# Designing a nanobody against a Thalassovita gene transfer agent protein

This site on a gene transfer agent protein from Thalassovita is chemically mixed. Its loops and helices place acidic side chains and exposed backbone beside aromatic and aliphatic groups, so a binder has to cover nonpolar surface without leaving buried polar groups unpaired.

Target sequence: MTYALTAALQEAIYAQLTSDANLAALVDGVFDALPAGVLPQRYVQIGPEQARARSDKTGAGARHVFEVHVVGRDAGFLPVKQAAARVSDLLVDAPLPMSRGHIVSLRFSQAKATRDRSDDSRRITLRFTAQLYDS

Starting nanobody (VHH): DVQLVESGGGLVQPGGSLRLSCAASESNFRYIAMAWYRQGPGEQRELVAVIWTRGRIAYADSVKGRFTISRDNAKNMVYLLMSNLRPEDTAVYYCNRQPRGPWGQGTQVTVSS

Modelled complex:
Amino acid sequence: MTYALTAALQEAIYAQLTSDANLAALVDGVFDALPAGVLPQRYVQIGPEQARARSDKTGAGARHVFEVHVVGRDAGFLPVKQAAARVSDLLVDAPLPMSRGHIVSLRFSQAKATRDRSDDSRRITLRFTAQLYDS
Amino acid sequence: DVQLVESGGGLVQPGGSLRLSCAASESNFRYIAMAWYRQGPGEQRELVAVIWTRGRIAYADSVKGRFTISRDNAKNMVYLLMSNLRPEDTAVYYCNRQPRGPWGQGTQVTVSS
Repeated sequence: MTYALTAALQEAIYAQLTSDANLAALVDGVFDALPAGVLPQRYVQIGPEQARARSDKTGAGARHVFEVHVVGRDAGFLPVKQAAARVSDLLVDAPLPMSRGHIVSLRFSQAKATRDRSDDSRRITLRFTAQLYDS
Repeated sequence: DVQLVESGGGLVQPGGSLRLSCAASESNFRYIAMAWYRQGPGEQRELVAVIWTRGRIAYADSVKGRFTISRDNAKNMVYLLMSNLRPEDTAVYYCNRQPRGPWGQGTQVTVSS
């Protein structure tokens, strides 16, 4: 197993989250790298990710744990929670097309809501686990 | 397979105007935030203007009130209308998916007497 599936997975997540009209109505942008300077009122950030090899006798596989963050400067958590729910619906058990390899499973693992008092932003951190095969 | 083609640059006098265009090949263009960047001689590439998917717009302080970003989702186009140009606006201008490589070749804007 090589690190090559990480890029394919990141592209697949980005493509999924930038293809949905309902999510586009809830956030101002989806980023896999935050832009310098100005950030919008509400956005999705893809990452970070960790990958561990899960090779077995039947083929090369890897388990990827990645996060998707929904961040906003709204008066409460409801707007970022609504966007996070849509992100989760778009990813859980989704058959995301990949340029290399394929997804065996993609599961929701954890959600955490935090408030950053320094800029009064609210963040929902969604954690997912994807089992990938490189074939 | 994403291609971004910038055009509309040229030589212009101080106080003049130019309109830059960016053609994007992205099929999901209307769901992607788009931005203009510029890079002057010996400088780092910097954000000029951004237009978000829900239509919010932001400008760098140095261009506020002089530059206008817009988009046409039906044609997959982004525009930058530059007015009251100054010599310090001289740069190669790039459009991008805020920012997500690869970059295009850019279009040169030169503001000179």

Every structure and outcome here comes from computation, and nothing has been measured. Numbering is sequential along each chain and follows no antibody scheme.

In the starting model, the binder's CDR1 lies along target T18 to A24, CDR2 reaches from around target D28 to P40, and CDR3 meets target F31, P35 and the acidic E11 and D32. Each trial is made from the best design so far and compared with it.

## Trial 1: T53V

T53V, in CDR2, ranks better and is carried forward. Threonine hydrogen-bonds to the backbone of target V27 and D28. Valine gives up those side-chain bonds, keeps the main-chain bond to target D28 and adds packing against target A24. A branched, nonpolar group seems to suit this spot, though other contacts also shift: binder R56 gains a salt bridge to target D28, while binder R100 loses its bridge to target E11.

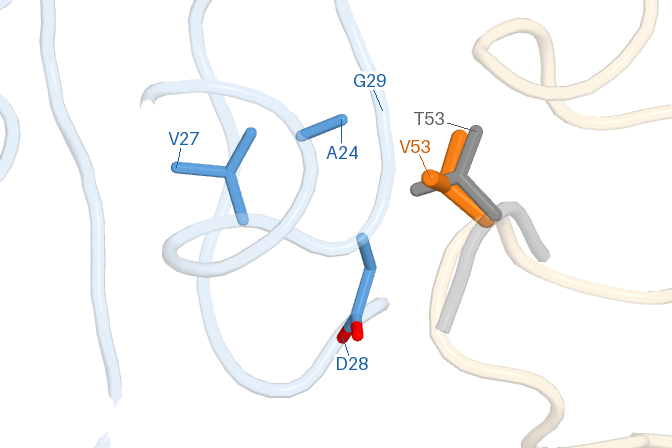
T53V beside target A24, V27 and D28, with the old side chain in gray, the new one in orange and target residues in blue. The close-ups each come from a single predicted structure, whose polar contacts are dashed; only those that persist from model to model count as bonds in the text.

## Trial 2: R56Y

R56Y, also in CDR2, is predicted to impair binding severely, so arginine stays. Arginine pairs with target D28 and rests against Q41, whereas tyrosine only grazes D28. Binder A33 and L47 also lose their packing on target F31, P35 and V38, although binder R100 regains target E11 and Y14. A bulky, rigid ring here may disturb how the neighboring surface seats.

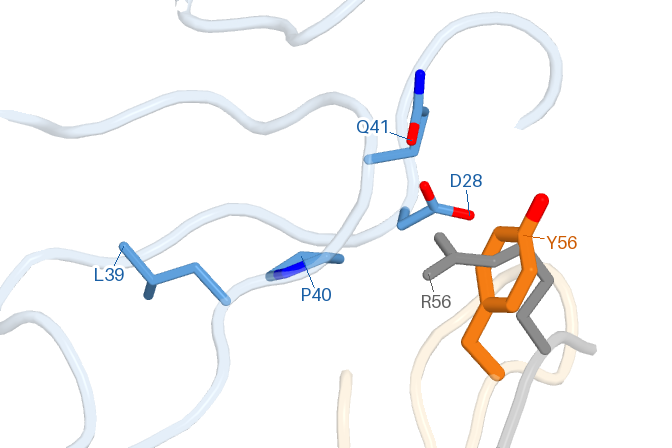
R56Y with target D28, L39, P40 and Q41.

## Trial 3: V53A

The CDR2 mutation V53A ranks far worse and is dropped. Valine fits against target A24 and D28, but the alanine variant cannot be placed reliably on the target, leaving no new contacts to read. Since both threonine and valine support a bound model, the position probably needs the bulk of a branched side chain.

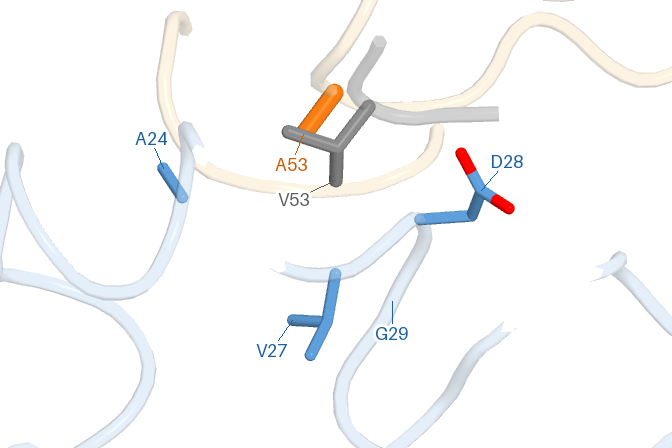
V53A near target A24, V27, D28 and G29.

## Trial 4: W52F + A58Q

W52F + A58Q, both in CDR2, gives a better predicted binder, and both mutations are kept. Phenylalanine retains tryptophan's contacts with target D28, V38 and P40, but not F31. Where alanine simply touches target V38, glutamine hydrogen-bonds to the backbone of target G37 and L39. Binder R56 also gains a bond to the backbone of target L39. An amide is a natural partner for exposed loop backbone, but neither mutation can be credited separately.

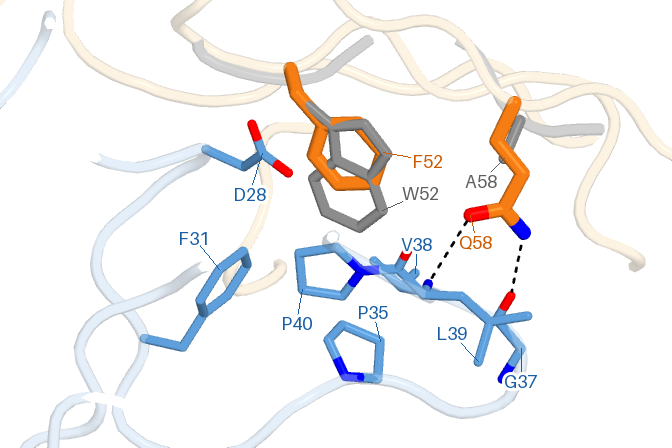
W52F + A58Q with target D28, F31 and the stretch from G37 to P40.

## Trial 5: A33R

A33R, in CDR1, is computed to be strongly unfavorable, and alanine remains. The alanine makes only glancing contact with target D28, and with arginine there is no dependable model of the complex. A nearby acid does not guarantee a salt bridge, and one plausible reading is that the long side chain has no room here.

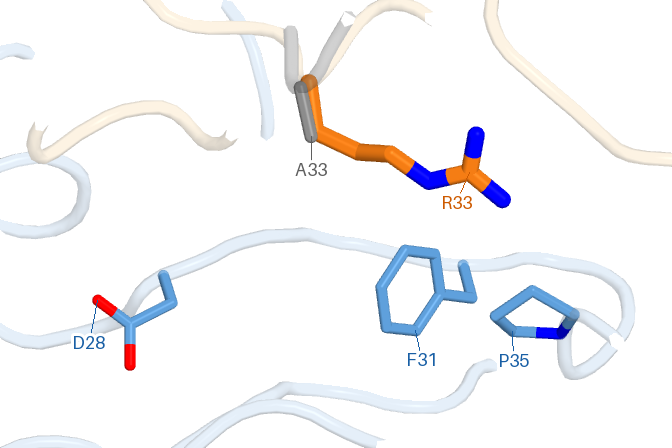
Binder A33R near target D28, F31 and P35.

## Trial 6: Y31R

With Y31R in CDR1, the design ranks far worse, so tyrosine is retained. Tyrosine lies across target T18, S19, D20, A21 and A24, where one helix ends and another begins. The variant has no trustworthy bound position, so contacts cannot show whether the trouble is local or reflects a fragile fit across this design.

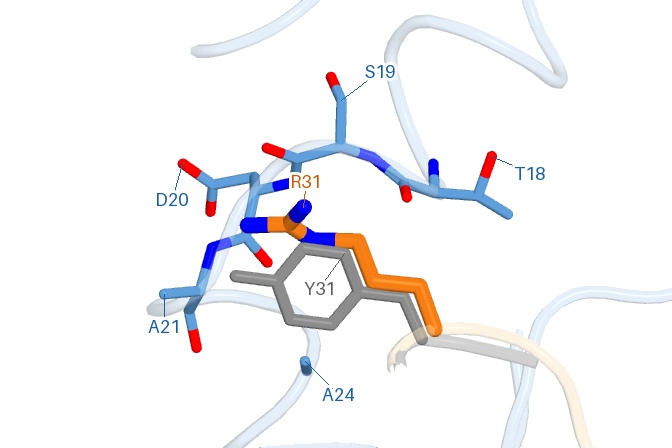
Y31R near target T18 to A21 and A24, with the variant laid onto the earlier design's pose.

## Trial 7: F52L

F52L, in CDR2, makes a poorer predicted binder and is set aside. Leucine still touches target D28 and P40 but misses V38. Binder R56 loses its salt bridge to target D28 and its bond to L39, although binder Q58 picks up target V38. A flat aromatic ring probably spans this surface better than a smaller aliphatic group.

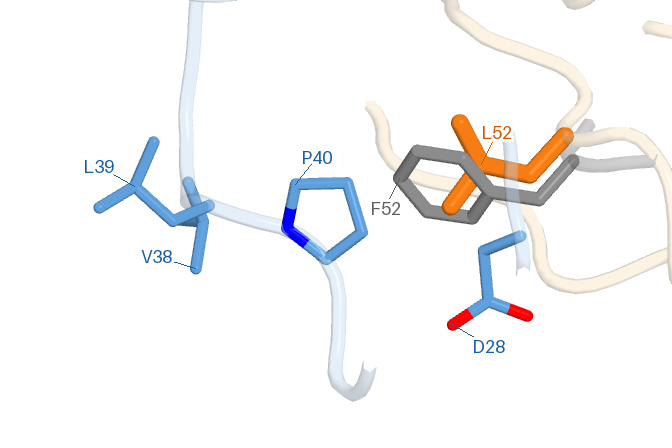
F52L with target D28, V38, L39 and P40.

## Trial 8: Y31V

Y31V is predicted to be very harmful, and the best design so far stands. At this CDR1 position valine keeps target T18 and A24 but no longer reaches S19, D20 or A21. The likely cost is lost coverage, since a short side chain cannot stretch across the turn between the helices.

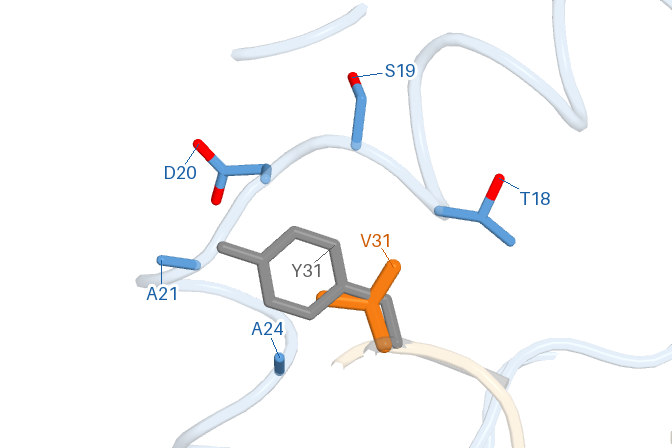
Y31V beside target T18, S19, D20, A21 and A24.

## Trial 9: Q98N

Q98N, in CDR3, is predicted to improve binding and joins the design. Glutamine only brushes target V30, F31, P35 and V38, whereas asparagine forms a hydrogen bond to target D32. Binder L47, V50 and Q58 also settle against target V38. Shortening the side chain by one methylene appears to put its amide where it has a partner, and may let the surrounding surface fit more closely.

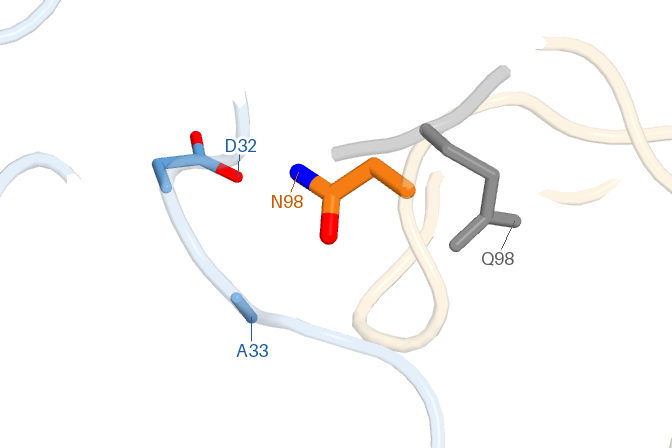
Q98N near target D32 and A33, with the old binder laid onto the new pose.

## Trial 10: R56G + R100K

R56G + R100K, in CDR2 and CDR3 respectively, ranks about the same and is not adopted. Glycine gives up the salt bridge to target D28 and the bond to the backbone of target L39. Lysine rests on target A33 just as arginine does. Unless the mutations offset each other, those polar contacts are dispensable here. This suggests that the R56Y result involves more than a lost salt bridge, though the surrounding design has changed since.

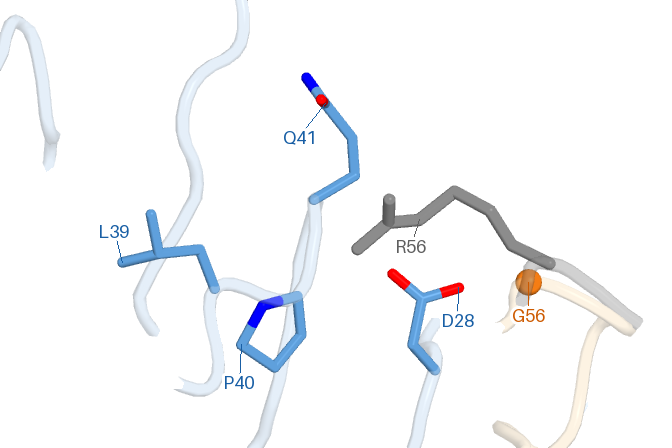
R56G with target D28, L39, P40 and Q41.

## Trial 11: Y31R

Y31R, now made in the design carrying Q98N, is predicted to be harmless but brings no gain, so tyrosine stays. Arginine covers the same target residues, T18 to A21 and A24, and binder R97 gains a salt bridge to target E11. Its long chain can apparently supply the reach that valine lacks. Only Q98N separates this variant from that of trial 6, so tolerance in CDR1 seems to depend on support from CDR3.

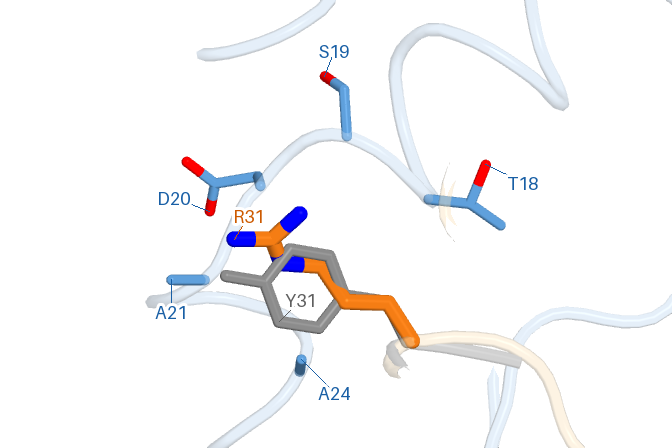
Y31R alongside target T18, S19, D20, A21 and A24.

## Trial 12: P99F

The CDR3 mutation P99F is computed to be favorable and is carried forward. Proline touches target A33 and P35, while phenylalanine spreads over target F31, L34, P35 and V38. Next door, binder N98 gains hydrogen bonds to target Y14 and the backbone of V30. Covering this nonpolar patch with a ring plausibly outweighs the packing that binder L47 and V50 lose on target V38.

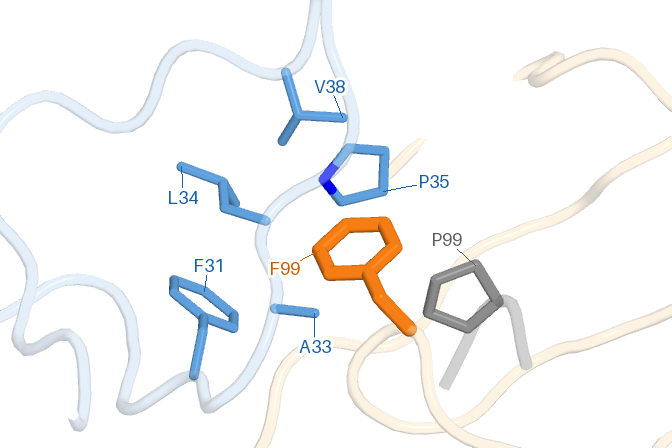
P99F among target F31, A33, L34, P35 and V38, with the old binder laid onto the new pose.

## Trial 13: F52K + Q58I

F52K + Q58I, both in CDR2, yields a much poorer predicted binder and is discarded. Beforehand, F52 sits against target D28, F31, V38 and P40, and Q58 bonds to the backbone of target G37 and L39. The variant finds no convincing placement. Lysine brings charge to a largely nonpolar surface, and isoleucine's side chain cannot hydrogen-bond, so either or both could be responsible.

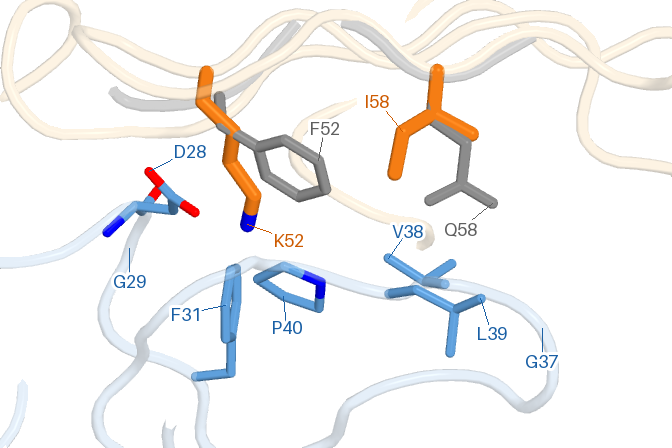
F52K + Q58I near target D28, F31 and G37 to P40, with the variant laid onto the earlier design's pose.

## Trial 14: I32H

I32H, in CDR1, leaves predicted binding essentially unchanged and is not kept. Isoleucine touches target T18, and histidine keeps that contact while adding packing and a hydrogen bond with target Y14. The extra contacts bring no clear benefit, perhaps because they only repay the cost of taking a polar ring out of water.

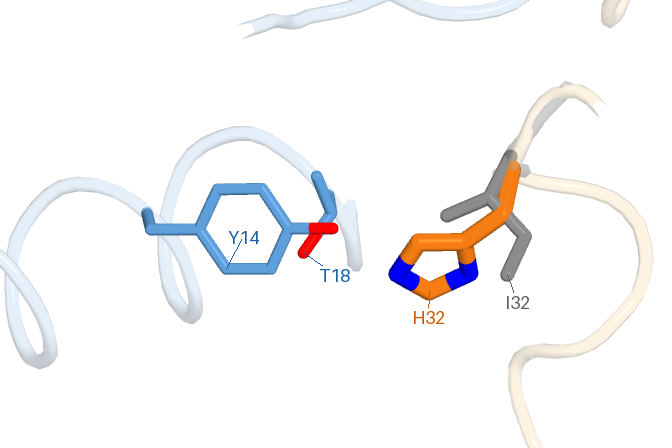
I32H with target Y14 and T18.

## Trial 15: F99M

F99M ranks worse, so CDR3 keeps its phenylalanine. Methionine holds on to target F31, P35 and V38 but loses L34. Being hydrophobic appears to be only part of the requirement, as a flexible chain covers this patch less fully than a broad ring.

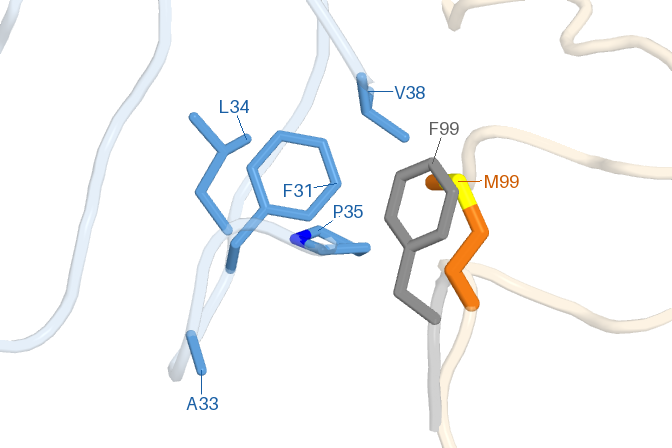
F99M among target F31, A33, L34, P35 and V38.

## Trial 16: N28G

N28G, in CDR1, is computed to be about neutral, and asparagine stays. Asparagine hydrogen-bonds to both the side chain and backbone of target T18, whereas glycine makes no lasting contact. Those bonds seem to add little, possibly because water can satisfy the same groups.

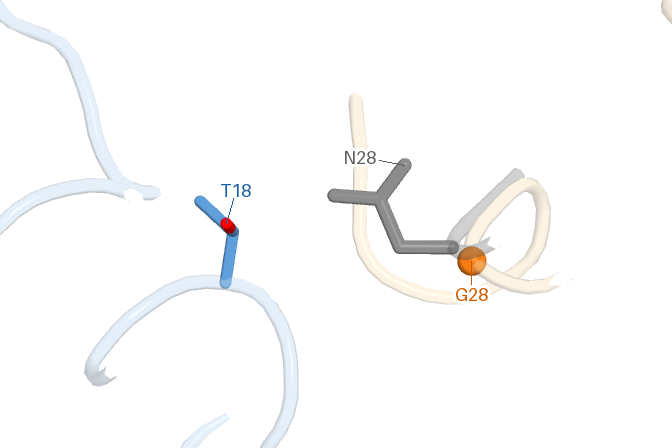
Binder N28G beside target T18.

## Trial 17: R54V

The design with R54V in CDR2 ranks about level with the best design so far and does not replace it. Arginine lies against target L26 and V27, bonds to the V27 backbone and pairs with D28, but it also sits near the positive target R42. Valine simply touches target A25 and D28. Losing an attraction and a repulsion together may leave the balance unchanged.

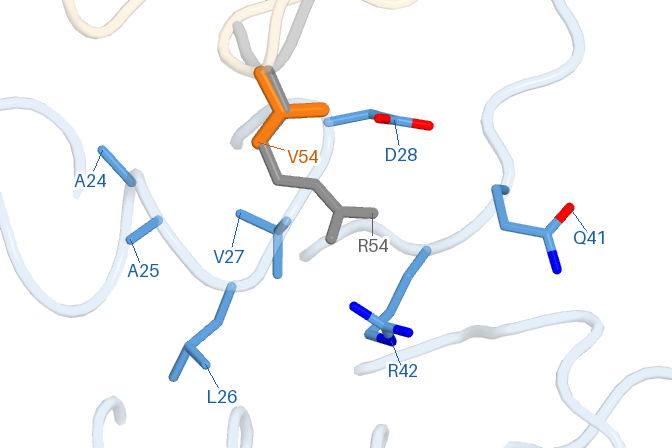
R54V with target A24 to D28, Q41 and R42.

## The final design

The best design overall comes from trial 12 and carries W52F + T53V + A58Q + Q98N + P99F. It ranks far better than the start, and its interface is predicted with confidence.

Final sequence: DVQLVESGGGLVQPGGSLRLSCAASESNFRYIAMAWYRQGPGEQRELVAVIFVRGRIQYADSVKGRFTISRDNAKNMVYLLMSNLRPEDTAVYYCNRNFRGPWGQGTQVTVSS

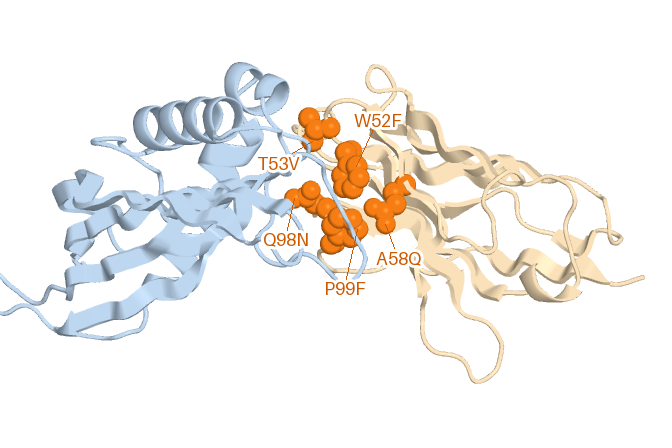
The whole final complex, with the target in pale blue, the binder in pale orange and side chains that differ from the start as orange spheres.

## What this target wants from a binder

The predictions favor aromatic rings over the target's nonpolar loop surface. Binder F52 covers target F31, V38 and P40, and binder F99 covers target F31, L34, P35 and V38. At binder position 53 they favor a branched, nonpolar valine against target A24, with its main chain bonded to target D28.

Beside this core, they favor amides that can reach polar partners. Binder N98 meets target Y14 and the V30 backbone, and binder Q58 meets the backbone of target G37 and L39, though position 58 is never changed alone. Binder position 31 appears to need reach across target T18 to A24. Tyrosine is the dependable choice there, with arginine tolerated only once N98 is present.

The polar contacts of binder N28 and R54 look optional, position 32 accepts histidine, and R56G + R100K is tolerated as a pair, so salt bridges to target D28 seem a weak guide to ranking. The predictions argue against short side chains at binder positions 31 and 53, flexible replacements for the rings at 52 and 99, arginine at 33, tyrosine at 56, and the combination F52K + Q58I.